User: How does a nanobody grip a helical surface where oily side chains lie among negatively charged glutamates? My target is a bacterial plasmid stabilization protein.

Target: MTIFYEERFEFDISEVVEYISEDSRAKGKKFAREIRQAILKIPAFPYKHRQSIYFKDDTIRDLIYKGYVIAYMIDEESESITILGMIKYKEKW

Starting nanobody: QVQLVESGGGLVRTGGSLRLSCAASGSTSSSNIIKWYRQAPGLQREWIATIGRYFPIQYASSVEGRFTGSRENEETVYLYLNNLEPEDTAVYYCEVIIFRTRQSYWGQGTQVTVSS

Predicted starting complex, target first:
Amino acid sequence: MTIFYEERFEFDISEVVEYISEDSRAKGKKFAREIRQAILKIPAFPYKHRQSIYFKDDTIRDLIYKGYVIAYMIDEESESITILGMIKYKEKW
Amino acid sequence: QVQLVESGGGLVRTGGSLRLSCAASGSTSSSNIIKWYRQAPGLQREWIATIGRYFPIQYASSVEGRFTGSRENEETVYLYLNNLEPEDTAVYYCEVIIFRTRQSYWGQGTQVTVSS
């Protein structure tokens, strides 16, 4: 499966990483690497994570990591996964 | 104020290579997104690559495998055009999207011409 990233995701993760990096640049880089590793595991089991609480669509799933939600969409027809964005848990989309 | 300058275009033969650069000056943000587009005469502008900071560089299927992007630093990115064909003839533009303001800035474009 091919992974695509929406522009919103880049801005969302940039905001979080810059916030963490104000405390420690090394922690910011580690967080970004960990998020990427978690995303790269999605294609092996696309439906492993819960159905999104934000979108009411079974093809959209929520990967939760360290209090953040990464929403992604599964497109079986195109054999692709699209990373939609990243928000803090229980914040409004 | 943000200014964007593309460079590196030119005339090459089929199978040739070029390196385009996009330099954004006047920006203080380290998390800007830089995108590459091209526009052939009479056609709509076509997205070809997105260079972010934290996710892999994304390419349009029409150029994947032939074009390679890289980020030199916070203000400068390159686009390497390999195995060029006449249909790659276009004006190539970069767009910078400023992280903090979400404002877009465009360069004037650089002409790439691929002859038979």

Reply: It has to cover nonpolar groups while leaving charges paired or in water. Initially, the binder's CDR2 loop sets Y54 and F55 against mostly nonpolar residues, while its I33, I97, F99 and R102 surround target F11. Numbering runs sequentially along each chain, without an antibody scheme. Every structure, gain, loss and unchanged result here is computed rather than measured.

User: Take that design as the incumbent, the best so far. What do S31->K and F99->M do together?

Reply: In CDR1, S31 hydrogen-bonds to target E18; in CDR3, F99 lies across target F11, S14, E15 and E18. The pair is predicted to impair binding. K31 touches E18 without that bond, and M99 keeps only F11 and S14. These losses may outweigh contacts gained elsewhere, but neither substitution can be blamed alone.

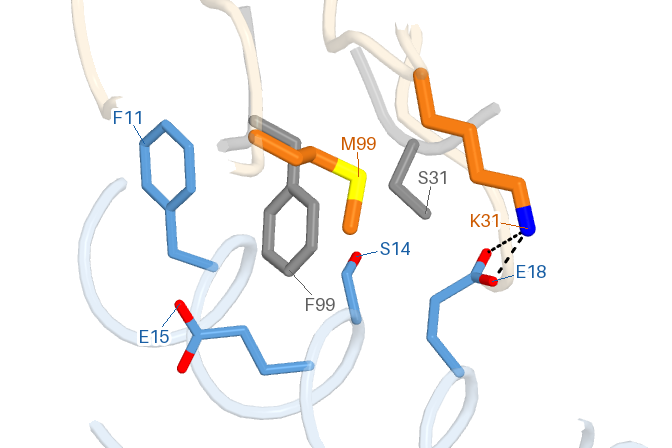
S31->K and F99->M beside target F11, S14, E15 and E18, with old side chains gray, new ones orange and target residues blue. In every panel, a dashed line is a polar contact in that particular model; a bond that most other predictions lack is treated as absent in the text.

User: What about F55->H?

Reply: F55 rests against target Y5 and F9 and has a backbone hydrogen bond with E10. Histidine is predicted to impair binding severely. The mutant cannot be placed reliably, so its contacts are unknown; a more polar ring plausibly suits this aromatic patch poorly.

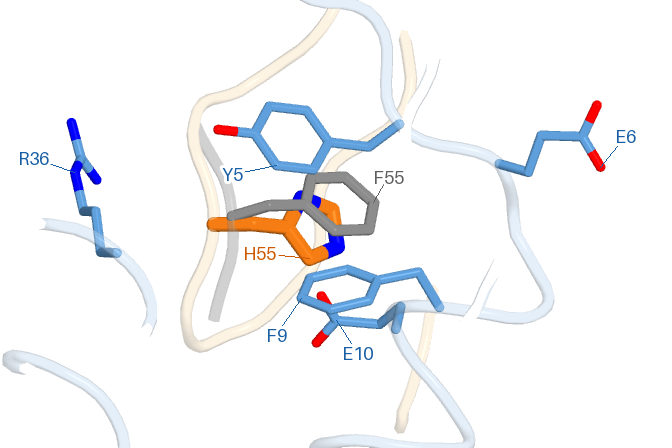
F55->H overlaid on the earlier pose, near target Y5, F9 and E10.

User: And I97->Y?

Reply: I97, in CDR3, touches target F11. This substitution is predicted to impair binding. Tyrosine still meets F11, but binder R102 leaves that ring and forms a salt bridge with target E15. The extra bulk may crowd the cluster around F11.

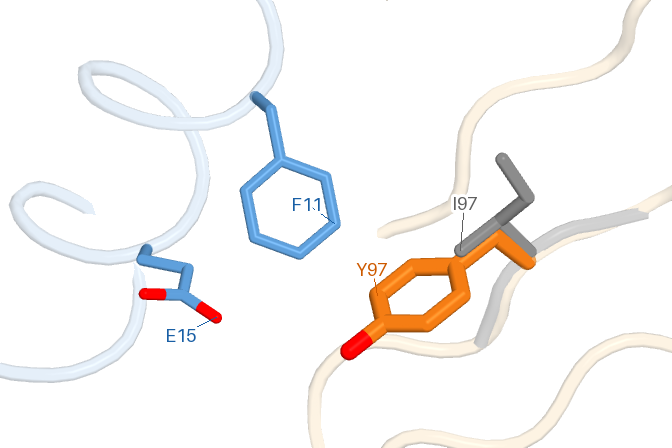
I97->Y near target F11 and E15, with the old binder overlaid on the new pose.

User: Suppose S31->R comes with Y54->A.

Reply: S31 bonds to target E18, and Y54 covers target I13, S14, V17 and A32. Together the substitutions are predicted to impair binding. No dependable arrangement emerges. Removing the ring could leave that patch uncovered, although arginine's effect cannot be separated out.

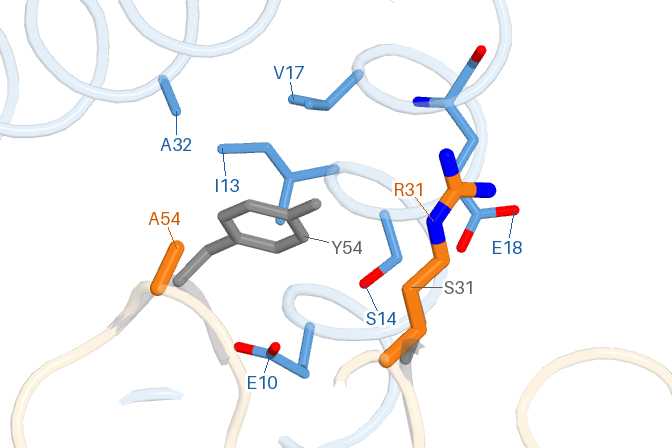
S31->R and Y54->A on the earlier pose, with target I13, S14, V17, E18 and A32.

User: How does Y54->N fare alone?

Reply: It replaces the same ring over target I13, S14, V17 and A32, and is predicted to impair binding greatly. The mutant's position is uncertain, but asparagine is probably too short and polar to cover these largely hydrocarbon surfaces.

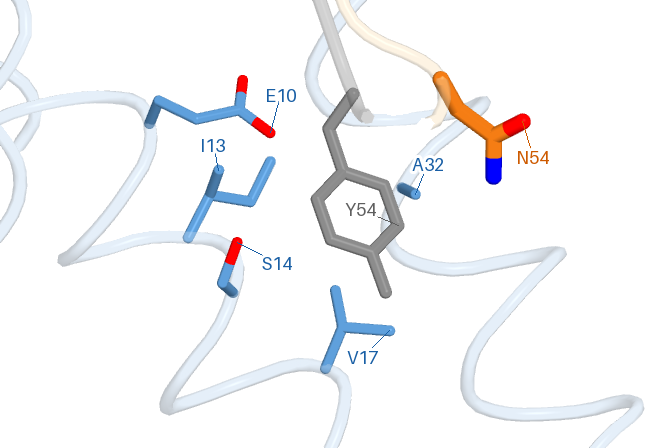
Y54->N on the earlier pose, beside target I13, S14, V17 and A32.

User: What happens with R53->G?

Reply: R53, in CDR2, sits near another positive charge, target R25. Predicted binding is about the same, so the incumbent stays. Glycine only grazes target E10, while binder Y54, F55 and R102 gain contacts with target E18, I35 and E15, respectively. Any relief from repulsion may be offset by glycine's flexibility.

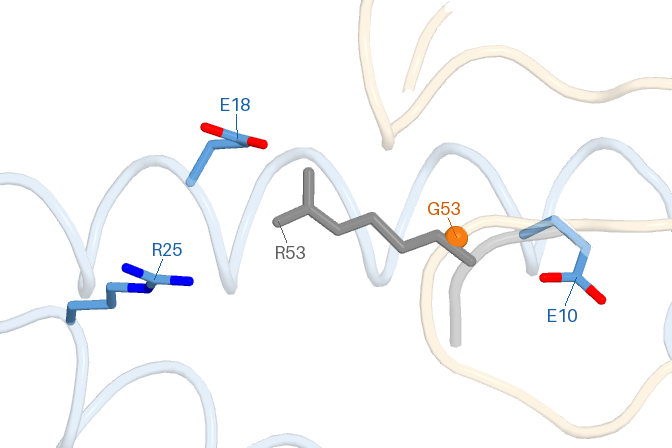
R53->G with target E10, E18 and R25.

User: And Y54->R?

Reply: Here arginine replaces the tyrosine covering target I13, S14, V17 and A32. It is predicted to impair binding sharply. There is no trustworthy placement to inspect, but length alone seems insufficient: burying a charge against nonpolar groups is generally costly.

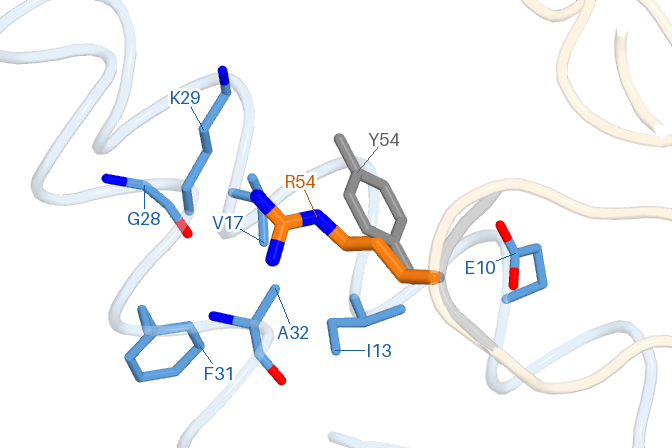
Y54->R on the earlier pose, near target I13, V17, K29 and A32.

User: What does Y54->M do?

Reply: Again the ring on target I13, S14, V17 and A32 goes. Binding is predicted to be essentially unchanged, and the incumbent keeps tyrosine. Methionine holds I13 and V17; elsewhere, the binder loses contacts with target E18 and gains others with E7 and E15. This suggests that position 54 needs uncharged, hydrophobic bulk more than aromaticity.

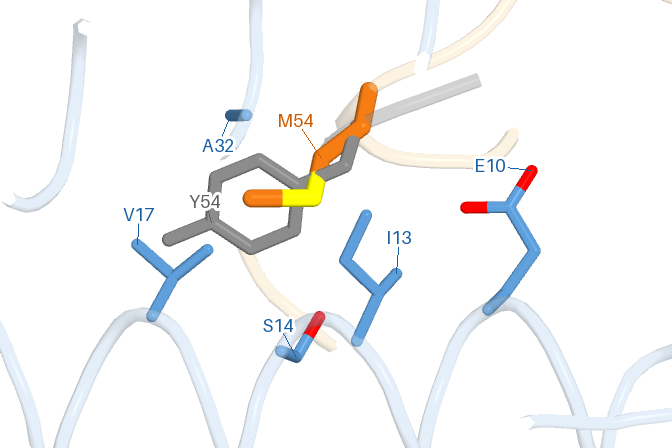
Y54->M beside target I13, S14, V17 and A32.

User: How about I33->L?

Reply: I33, in CDR1, contacts target E10 and F11. Leucine is predicted to improve binding, making this mutant the incumbent. It keeps both contacts and reaches target E7. Binder R53 also gains a salt bridge to target E18, and F55 meets target I35. Moving the branch outward probably gives a better fit at the same size.

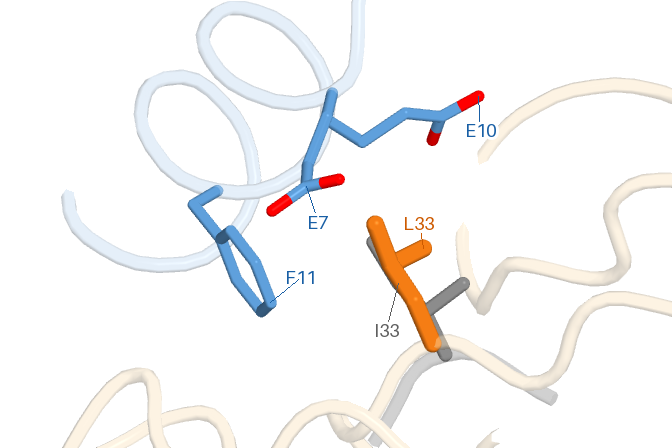
I33->L with target E7, E10 and F11.

User: What if S31->A and F55->M are added?

Reply: S31 bonds to target E18, while F55 now contacts target Y5, F9, I13, I35, R36 and I39. The combination is predicted to improve binding, and both substitutions are carried forward. A31 has no consistent partner, M55 lies against target Y5, F9, E10 and R36, and binder P56 gains contact with Y5. A flexible nonpolar chain may settle well here, though either substitution could be responsible.

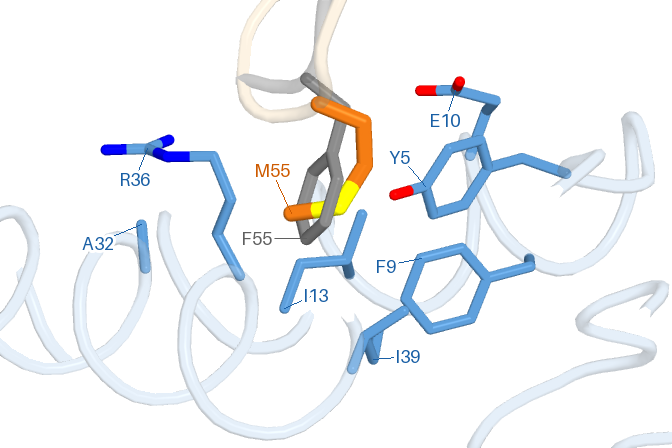
F55->M among target Y5, F9, E10 and R36.

User: And F99->N?

Reply: In this incumbent, F99 touches target F11, S14 and E15. The prediction is little change in binding, so phenylalanine stays. Asparagine retains only F11, but binder S30 gains a hydrogen bond to target E18 and K35 nestles against target E7, perhaps compensating.

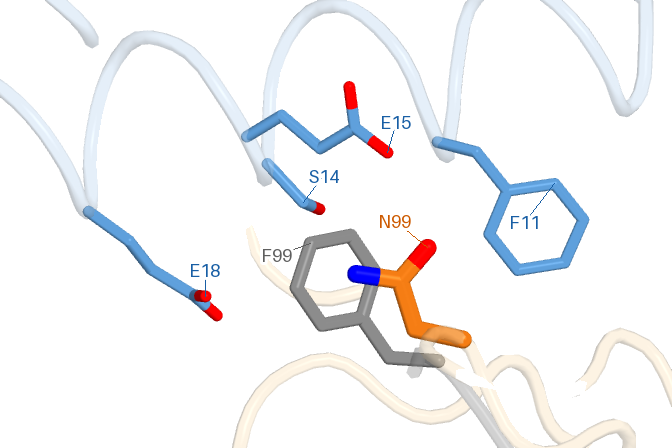
F99->N near target F11, S14, E15 and E18.

User: What about L33->V with Q58->D?

Reply: L33 spans target E7, E10 and F11. Q58, in CDR2, leans on target Y5 and hydrogen-bonds to its backbone. This pair is predicted to impair binding heavily. Valine reaches only F11, aspartate makes no lasting contact, and binder M55 and P56 lose target R36. Both replacements may be too short, though their shares are unresolved.

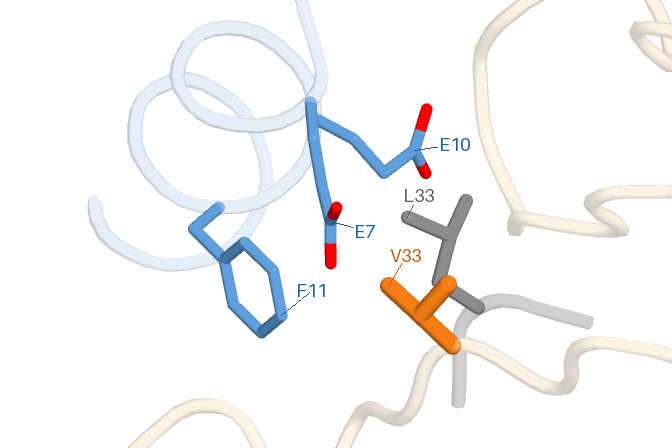
L33->V beside target E7, E10 and F11.

User: What does I98->L do?

Reply: I98, in CDR3, only brushes target F11. The substitution is predicted to improve binding and joins the incumbent. Leucine is just as peripheral, so its own contacts do not explain this. Binder A31 gains a backbone hydrogen bond with target S14 and contact with E18, R100 pairs with target E22, and F99 leaves target F11. The loops may be settling differently.

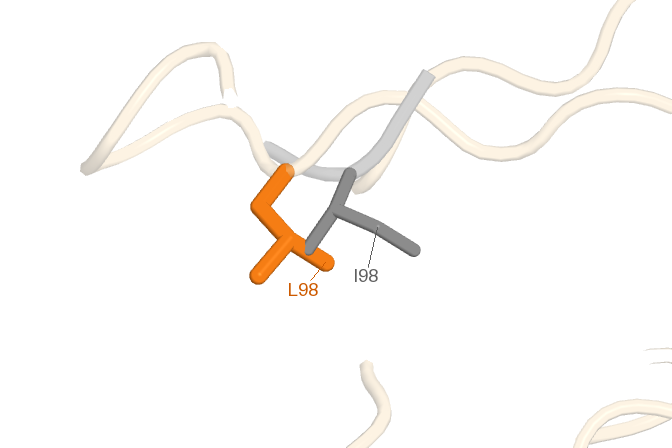
I98->L, with no target residue close enough to draw.

User: How does F99->I compare?

Reply: F99 now lies along target S14, E15 and E18. Isoleucine is predicted to impair binding. It touches target F11 and S14, while binder A31 loses its backbone bond, L33 loses target F11, and M55 loses target E10. Since asparagine is tolerated in an earlier incumbent, the trouble may be isoleucine's shape rather than simply the missing ring.

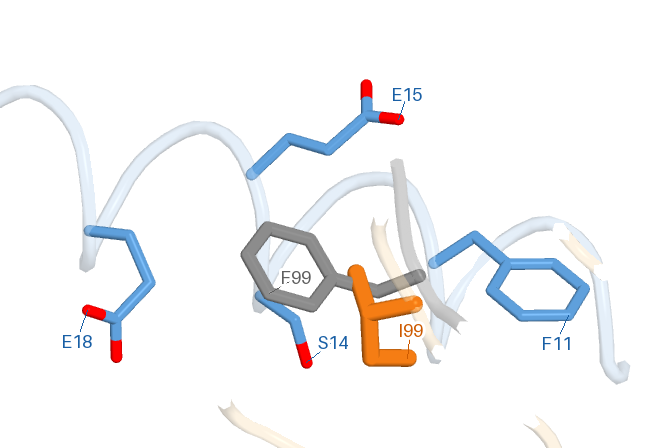
F99->I with target F11, S14, E15 and E18.

User: And Q58->R?

Reply: Q58 holds target Y5 through packing and a hydrogen bond to its backbone. Arginine is predicted to impair binding by a wide margin. It still touches Y5 and adds a salt bridge to target E10, but the backbone bond disappears, as do binder A31's contacts and L33's hold on target F11. A new charge pair apparently cannot replace glutamine's fit.

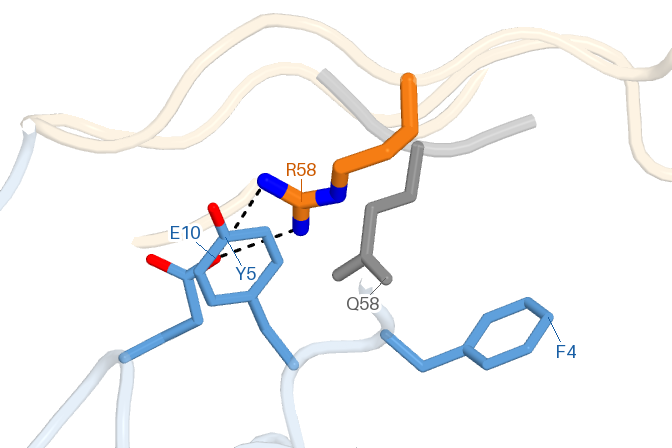
Q58->R near target F4, Y5 and E10.

User: What about L33->N with K35->Y?

Reply: L33 contacts target E7, E10 and F11, and binder K35 forms a salt bridge with E7. Changing both is predicted to impair binding severely. N33 hydrogen-bonds to E10 but loses the other two, and Y35 scarcely reaches E7. Binder N32 gains hydrogen bonds while A31 loses its contacts. Lost packing and lost charge pairing could both contribute.

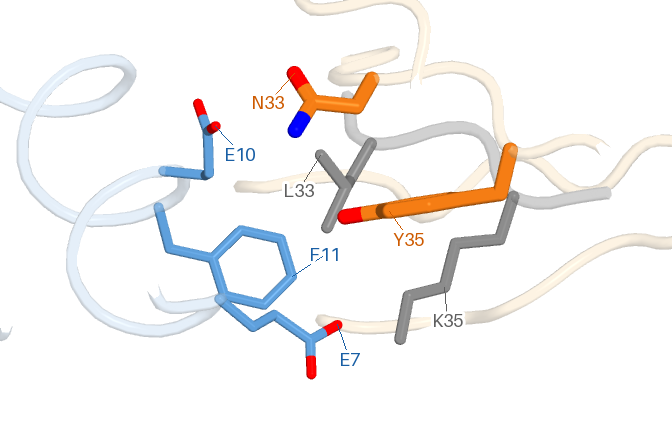
L33->N and K35->Y beside target E7, E10 and F11.

User: Which design comes out best overall?

Reply: The incumbent carrying S31->A, I33->L, F55->M and I98->L. Together they are predicted to improve binding greatly over the start, with a confidently modelled interface.

Final nanobody: QVQLVESGGGLVRTGGSLRLSCAASGSTSSANLIKWYRQAPGLQREWIATIGRYMPIQYASSVEGRFTGSRENEETVYLYLNNLEPEDTAVYYCEVILFRTRQSYWGQGTQVTVSS

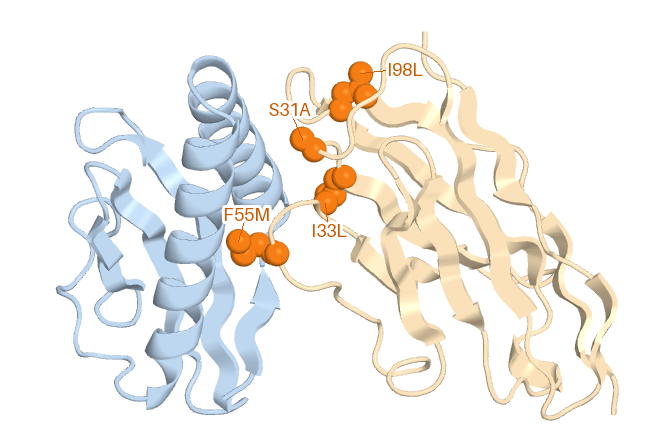
The whole final complex, with the target pale blue, the binder pale orange and side chains that differ from the start as orange spheres.

User: So what does this target want from a binder?

Reply: The predictions favor sizeable hydrophobic side chains in CDR2: tyrosine or methionine at 54 over target I13 and V17, and methionine or phenylalanine at 55 against target Y5 and F9. They favor glutamine at 58, bonded to the backbone of Y5, and leucine at 33 and isoleucine at 97 around target F11. Leucine at 98 seems to help indirectly, while alanine at 31 is supported only alongside M55.

Around this core, binder K35, R100 and R102 pair with target E7, E22 and E15, respectively, though no mutant isolates their value. The predictions disfavor asparagine or arginine at 54, histidine at 55, arginine at 58, tyrosine at 97 and isoleucine at 99. Even on this acidic surface, they favor keeping nonpolar fit and backbone hydrogen bonds over adding positive charge.